Biochemist: The target is a bacterial N6 adenine-specific DNA methyltransferase N-terminal domain-containing protein.

Target sequence: MATANLGFEEKLWKMADKLRGSMDSGEYKNVVLGLLFLKYVSDAFEEKYAALKEDEWADEEDRDEYVAENIFFVPKKARWSFIKDNAKTPEIGQIIDAAMVAIEKENPSLVGVLPKSFSCLELDNM

Starting minibinder: EEEEEIRKIFKKYIEILKKNNVSDEELFQLIAAYLAIMGPDARVEDYKEYLKILKDIPKDDLYRAFIEIAEEDGNEEAVKELRKALEEYLKNQ

Structure prediction before any mutation:
């Protein structure tokens, strides 16, 4: 039975809660939904990435491996693992903006879709 | 209106992922998060629209999951309408 448990990382949910109080409702929802989209796309990519690394004949950095399976290619600086590792740095807003730009550059269908206002947010206690 | 723009953006996210053969189970997790974030502002029409999109999940499972989300959100109108729809679905099995 599917439940209302959303499967999000506790850290992502805590960040969403902190943002809810510091910005208007519409801006908050747009920011949180953009982050959720990025996390989901990156998690799908990283699952395939790990599978390809186990295959000595595969190139896990070859975007054709992902396009063939309809997985968005996620460049290194847009991978959720990278963002998570940098979550507590003062530059996290800039890192997320660069991630959004980078993934759109690699995937034409995403151009103009993702928010890029994270460098203007107060994310100090993420 | 800001709420309408957010609904349009999320619908676009779902359309993009669906075109890229993302499974309905994975889409459900993202849709569930969206409905929880929208909270009481989630419209009954949003629930119904996403029920139609998630074709590969059994309808009774979807109804029950969405009812739980609406209950946690305090969205009494959505709970009422979803329970009514589930009852009608079960009668027509």

All structures and outcomes here are computed predictions, untested by experiment.

How does the first trial, tryptophan in place of the binder's Tyr34, affect the bound state?

Structural biologist: It is predicted to be destabilised. Tyr34, on helix 2, rests against the target's Leu33, and with tryptophan the binder has no reliable placement. The larger ring may not fit. The starting design remains the reference, the best so far, on which each trial builds.

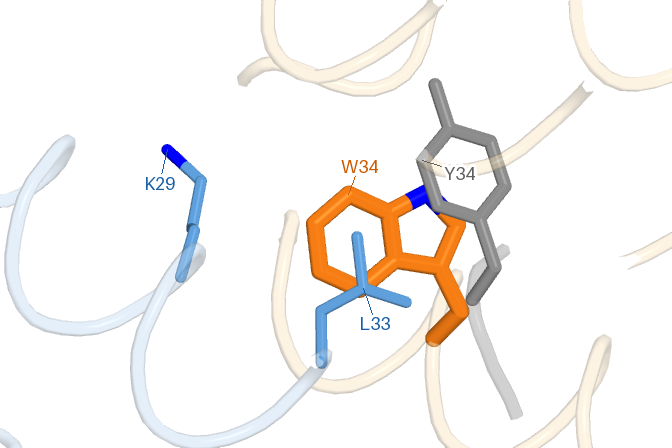
Tryptophan (orange) in place of Tyr34 (gray), with the target's Lys29 and Leu33 (blue). Dashes in these pictures mark polar contacts in a single prediction; the text counts only contacts that most of the models share.

Biochemist: If I put lysine in place of Glu26, does binding go down?

Structural biologist: No, predicted binding goes up. This helix 2 residue still touches the target's Tyr40 and adds a backbone hydrogen bond to it. A positive charge may also suit the target's nearby Glu47. Lys26 joins the reference.

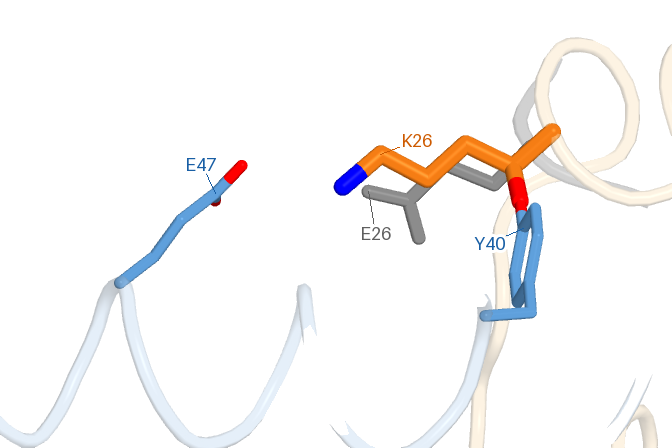
Lysine in place of Glu26, with the target's Tyr40 and Glu47.

Biochemist: Does glutamate in place of Asn20 raise, lower or preserve binding?

Structural biologist: It lowers predicted binding. Asn20, on helix 1, meets the target's Asn70 and Phe72, whereas glutamate keeps only Phe72. The binder's Phe10 and Met38 also lose contacts. A charge probably sits poorly beside that aromatic ring.

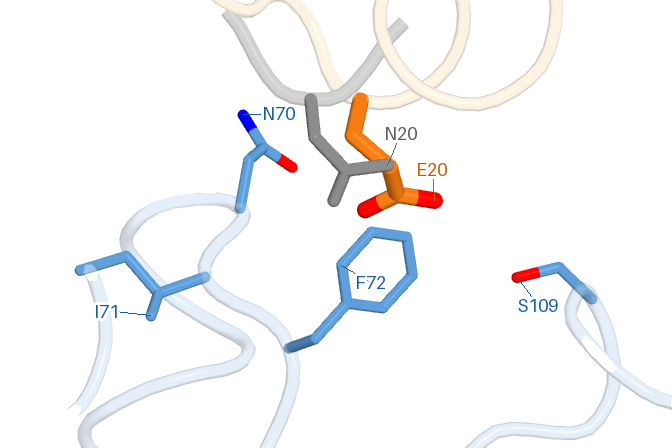
Glutamate in place of Asn20, with the target's Asn70 and Phe72.

Biochemist: What happens to predicted affinity with methionine in place of Tyr13 and tyrosine in place of Ile37?

Structural biologist: It falls sharply, and no dependable pose emerges. Tyr13, on helix 1, spans the target's Leu33, Gly34, Phe37, Val113 and Leu114. Ile37, on helix 2, fits against the target's Trp13, Lys29 and Val32. Removing one ring or crowding in another could be responsible.

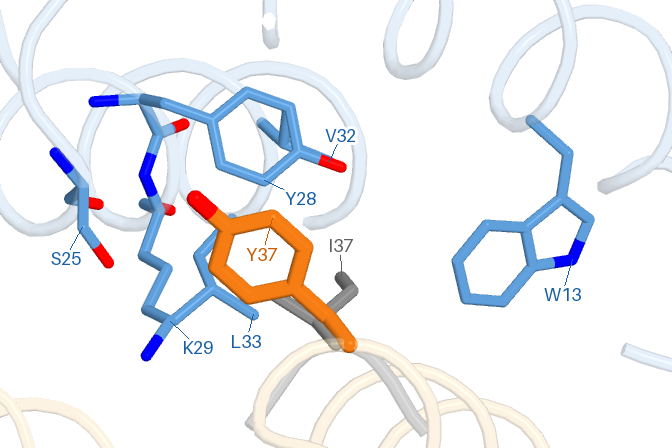
Tyrosine in place of Ile37, laid onto the reference pose, with the target's Trp13, Lys29 and Val32.

Biochemist: Does tyrosine in place of Lys12 compromise binding relative to the reference?

Structural biologist: Yes, modelled binding suffers. Either side chain reaches the target's Val113 from helix 1, but the binder's Tyr13 loses the target's Gly34. The new ring may disturb its neighbour.

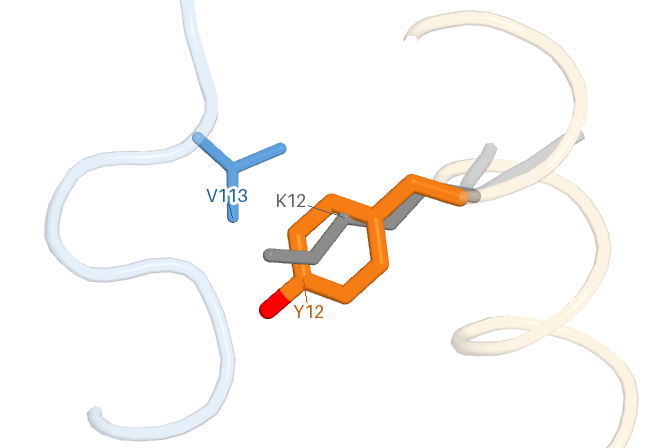
Tyrosine in place of Lys12, with the target's Val113.

Biochemist: What does leucine in place of Ile69 do to the bound state?

Structural biologist: Its predicted stability is about the same. Ile69, on helix 4, has no lasting contact, and leucine only grazes the target's Ala2 and Thr3. The binder's Ala33 gains the target's Leu36, while Tyr13 loses the target's Gly34. The edit is not kept.

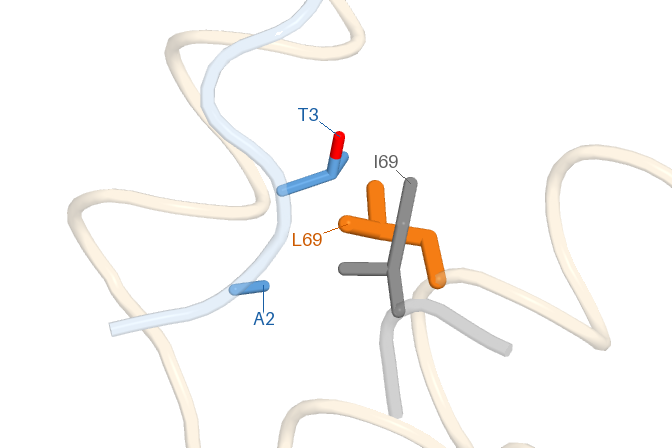
Leucine in place of Ile69, with the target's Ala2 and Thr3.

Biochemist: With glycine in place of Ala32, does binding drop?

Structural biologist: No, it is expected to hold steady. Both residues merely brush the target's Leu6 from helix 2, so the methyl group seems to add little. The reference stands.

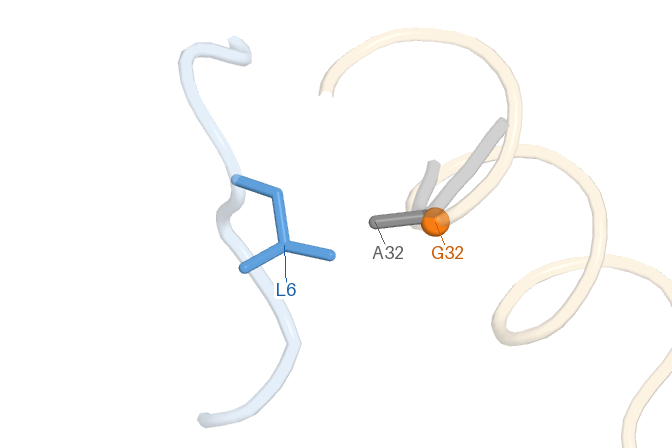
Glycine in place of Ala32, with the target's Leu6.

Biochemist: Is binding raised, lowered or preserved by methionine in place of Asn20?

Structural biologist: Raised, in the prediction. Methionine keeps the target's Phe72 and trades its Asn70 for Val41. A flexible, nonpolar chain plausibly suits this hydrophobic patch better than asparagine or glutamate. The binder's Leu17, Phe28 and Gln29 also gain the target's Tyr40, Leu6 and Phe8, respectively, though contacts with its Leu110 and Leu114 go. Met20 is carried forward.

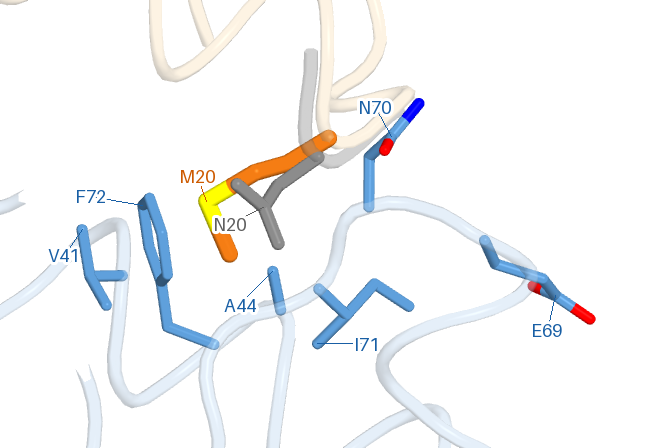
Methionine in place of Asn20, the old binder laid onto the new pose, with the target's Val41, Asn70 and Phe72.

Biochemist: Describe the change in predicted affinity with methionine in place of Ile6 and aspartate in place of Ile37.

Structural biologist: Predicted affinity falls steeply, leaving no trustworthy pose. Ile6, on helix 1, lies against the target's Lys29, and Ile37 against the target's Ala16, Lys29 and Val32. Burying aspartate there is probably costly, but the trial does not separate the edits.

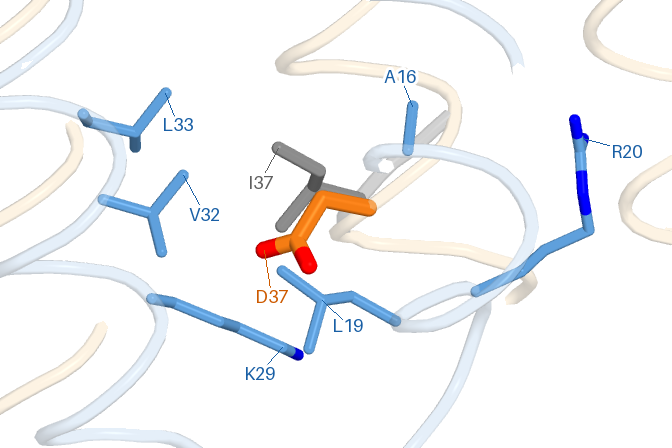
Aspartate in place of Ile37, laid onto the reference pose, with the target's Ala16, Lys29 and Val32.

Biochemist: Do valine in place of Tyr34 and aspartate in place of Glu72 compromise binding?

Structural biologist: Yes, predicted binding is far worse. Valine still touches the target's Leu33, but the binder's Phe10 no longer does, and other contacts rearrange. Binder position 72, on helix 4, has no consistent contact either way. Losing the ring may loosen the packing, though neither edit is tried alone.

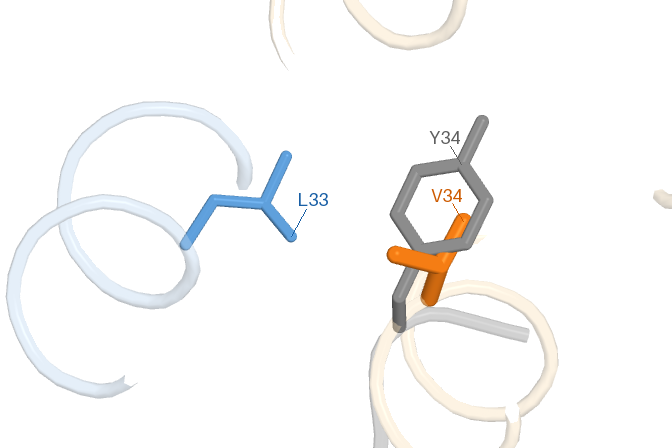
Valine in place of Tyr34, with the target's Leu33.

Biochemist: How would you characterise the bound state with asparagine in place of Asp61?

Structural biologist: Essentially unaltered, as modelled. Asp61, on helix 4, scarcely reaches the target's Leu6, and asparagine makes no regular contact, so this charge appears unimportant. The reference keeps aspartate.

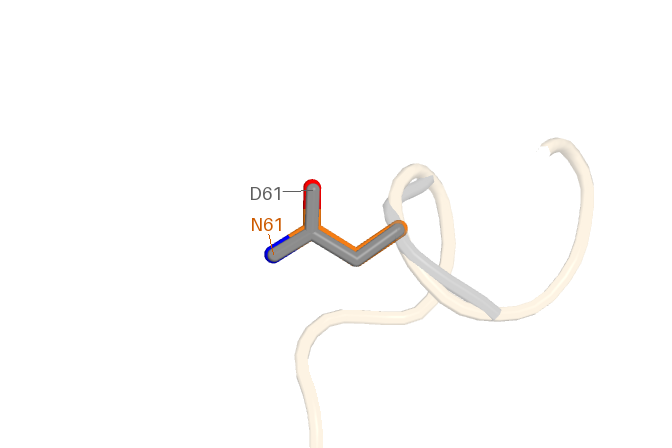
Asparagine in place of Asp61, the old binder laid onto the new pose, with no target residue close enough to draw.

Biochemist: If I introduce leucine in place of Met20 and valine in place of Lys26, does binding go down?

Structural biologist: Yes, predicted binding drops a long way, and the pose shifts. Leucine keeps the target's Phe72 and gains packing and a backbone hydrogen bond with its Asn70, but loses its Val41. Valine gives up Lys26's contact with the target's Tyr40 and its salt bridge to the target's Glu47. Either edit could contribute.

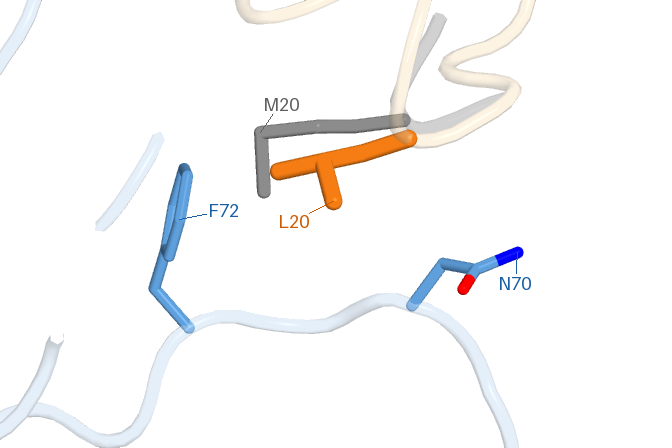
Leucine in place of Met20, the old binder laid onto the new pose, with the target's Asn70 and Phe72.

Biochemist: Do glutamine in place of Tyr13 and aspartate in place of Gln29 raise, lower or preserve binding?

Structural biologist: They roughly preserve predicted binding. Gln13 loses the target's Leu33 and Gly34 but keeps its Phe37 and Val113, including the hydrogen bond tyrosine makes to the Val113 backbone. On helix 2, Asp29 touches the target's Leu6 instead of its Gly7 and Phe8, and loses a hydrogen bond to its Tyr40. New contacts from the binder's Ile9 and Val22 may compensate. Neither edit is kept.

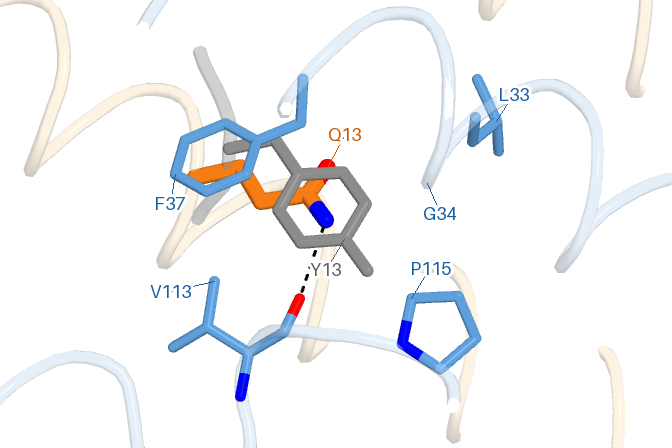
Glutamine in place of Tyr13, with the target's Leu33, Phe37 and Val113.

Biochemist: How does predicted affinity respond to leucine in place of Phe10?

Structural biologist: It falls. Phe10 reaches from helix 1 to the target's Leu33, and leucine seems too short to hold that contact. The binder's Leu30 also stops packing against the target's Tyr40.

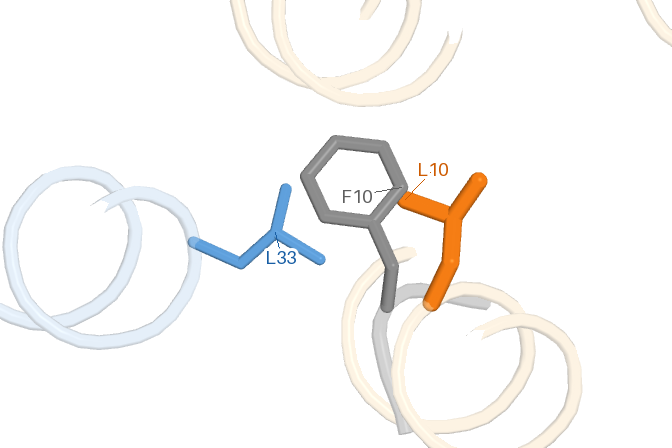
Leucine in place of Phe10, with the target's Leu33.

Biochemist: Is binding compromised by leucine in place of Tyr13 and phenylalanine in place of Leu62?

Structural biologist: Yes, severely in the prediction, with no credible pose. Leucine's side chain cannot hydrogen-bond to the target's Val113 backbone as tyrosine and glutamine do, a limitation the earlier methionine shares. But Leu62, on helix 4, lies outside the interface, and enlarging it might disturb the binder's fold, so the cause stays open.

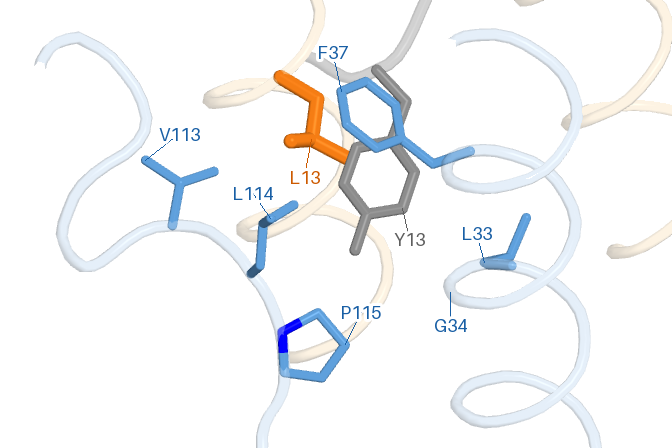
Leucine in place of Tyr13, with the target's Leu33, Phe37 and Val113.

Biochemist: How does the bound state fare with serine in place of Glu2 and valine in place of Ile6?

Structural biologist: It is predicted to be stabilised. On helix 1, Ser2 only skims the target's Gly26, as glutamate does, while Val6 keeps the target's Lys29 and adds its Gly26. The pose shifts: the binder's Ile9 gains the target's Val113, while the binder's Lys26, Phe28 and Gln29 lose some packing. Smaller side chains may let the helix settle differently, but neither edit can take the credit alone. Both enter the reference.

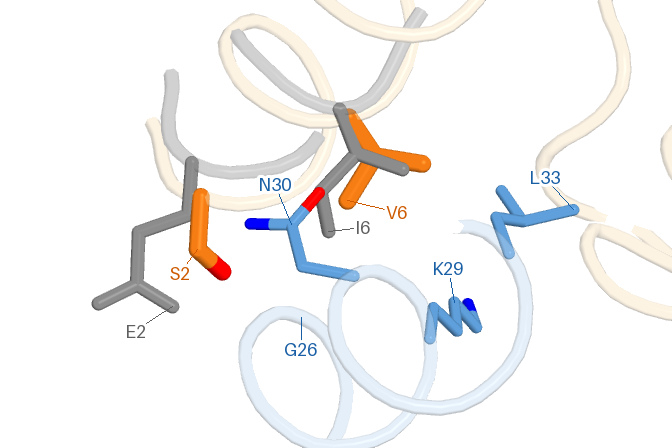
Valine in place of Ile6 and serine in place of Glu2, with the target's Gly26 and Lys29.

Biochemist: With valine in place of Ile37 and methionine in place of Ile53, does binding decline?

Structural biologist: Yes, computed binding drops. Valine keeps the target's Lys29 and Leu33 but loses its Val32. The binder's Tyr13 and Leu30 lose their hydrogen bonds, and Ile9 leaves the target's Val113. Position 53, on helix 3, has no stable target contact before or after.

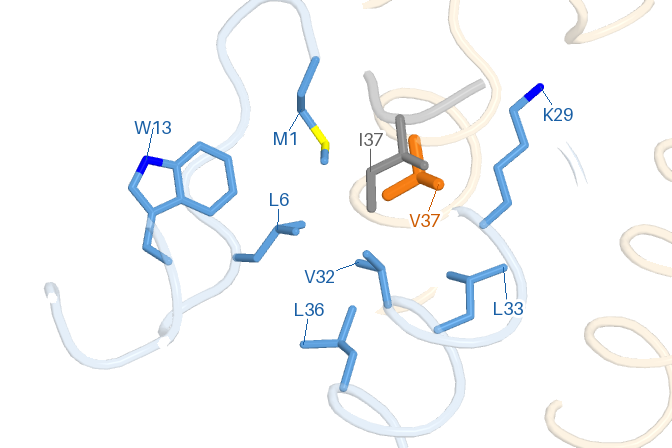
Valine in place of Ile37, with the target's Lys29, Val32 and Leu33.

Biochemist: Does valine in place of Ile37, alone, raise, lower or preserve binding?

Structural biologist: It lowers predicted binding, so this edit is harmful without Met53. Valine holds only the target's Lys29, and the same contacts vanish elsewhere. Isoleucine's extra carbon probably helps seat the binder against the target's Val32.

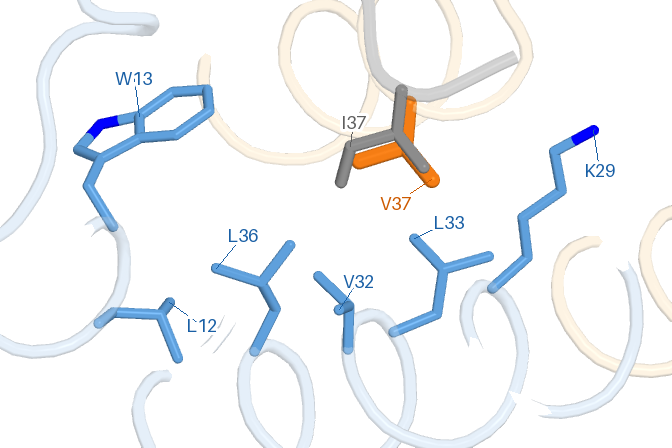
Valine in place of Ile37, with the target's Trp13, Lys29, Val32 and Leu33.

Biochemist: Which design is best overall?

Structural biologist: The one with serine in place of Glu2, valine in place of Ile6, methionine in place of Asn20 and lysine in place of Glu26. Its predicted binding is far better than the starting design's, and its interface is confidently modelled.

Final sequence: ESEEEVRKIFKKYIEILKKMNVSDEKLFQLIAAYLAIMGPDARVEDYKEYLKILKDIPKDDLYRAFIEIAEEDGNEEAVKELRKALEEYLKNQ

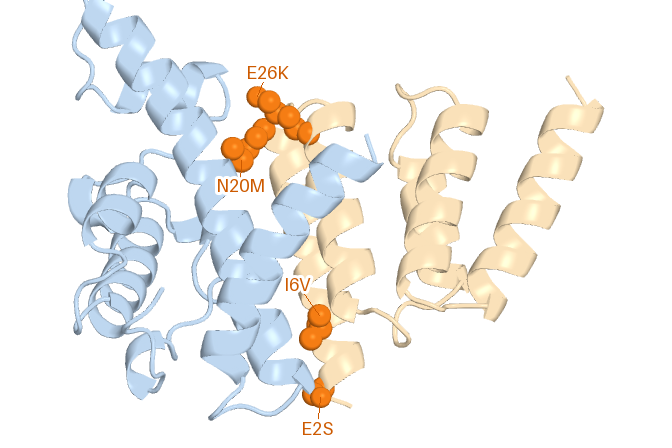
The final complex, with the target pale blue, the binder pale orange and the side chains that differ from the start as orange spheres.

Biochemist: What does this target want from a binder?

Structural biologist: The predictions favour helices 1 and 2 covering the target's hydrophobic stretch from Val32 to Val41, along with its Phe72 and Val113. The binder's Phe10 and Tyr34 supply rings against the target's Leu33, and the binder's Ile37 adds a close aliphatic fit. Binder position 13 seems to need both packing and a hydrogen bond to the target's Val113 backbone, which tyrosine and glutamine each provide.

They also favour methionine at binder position 20, lysine at 26, and serine at 2 paired with valine at 6. The binder's Glu3 and Asp41 form salt bridges with the target's Lys29, though no trial tests them.

The predictions argue against shrinking the binder's Phe10 or Ile37, and against tyrosine at 12, glutamate at 20 or tryptophan at 34. Less certainly, since they come only in paired edits, they disfavour methionine or leucine at 13, valine at 26 or 34, and aspartate or tyrosine at 37.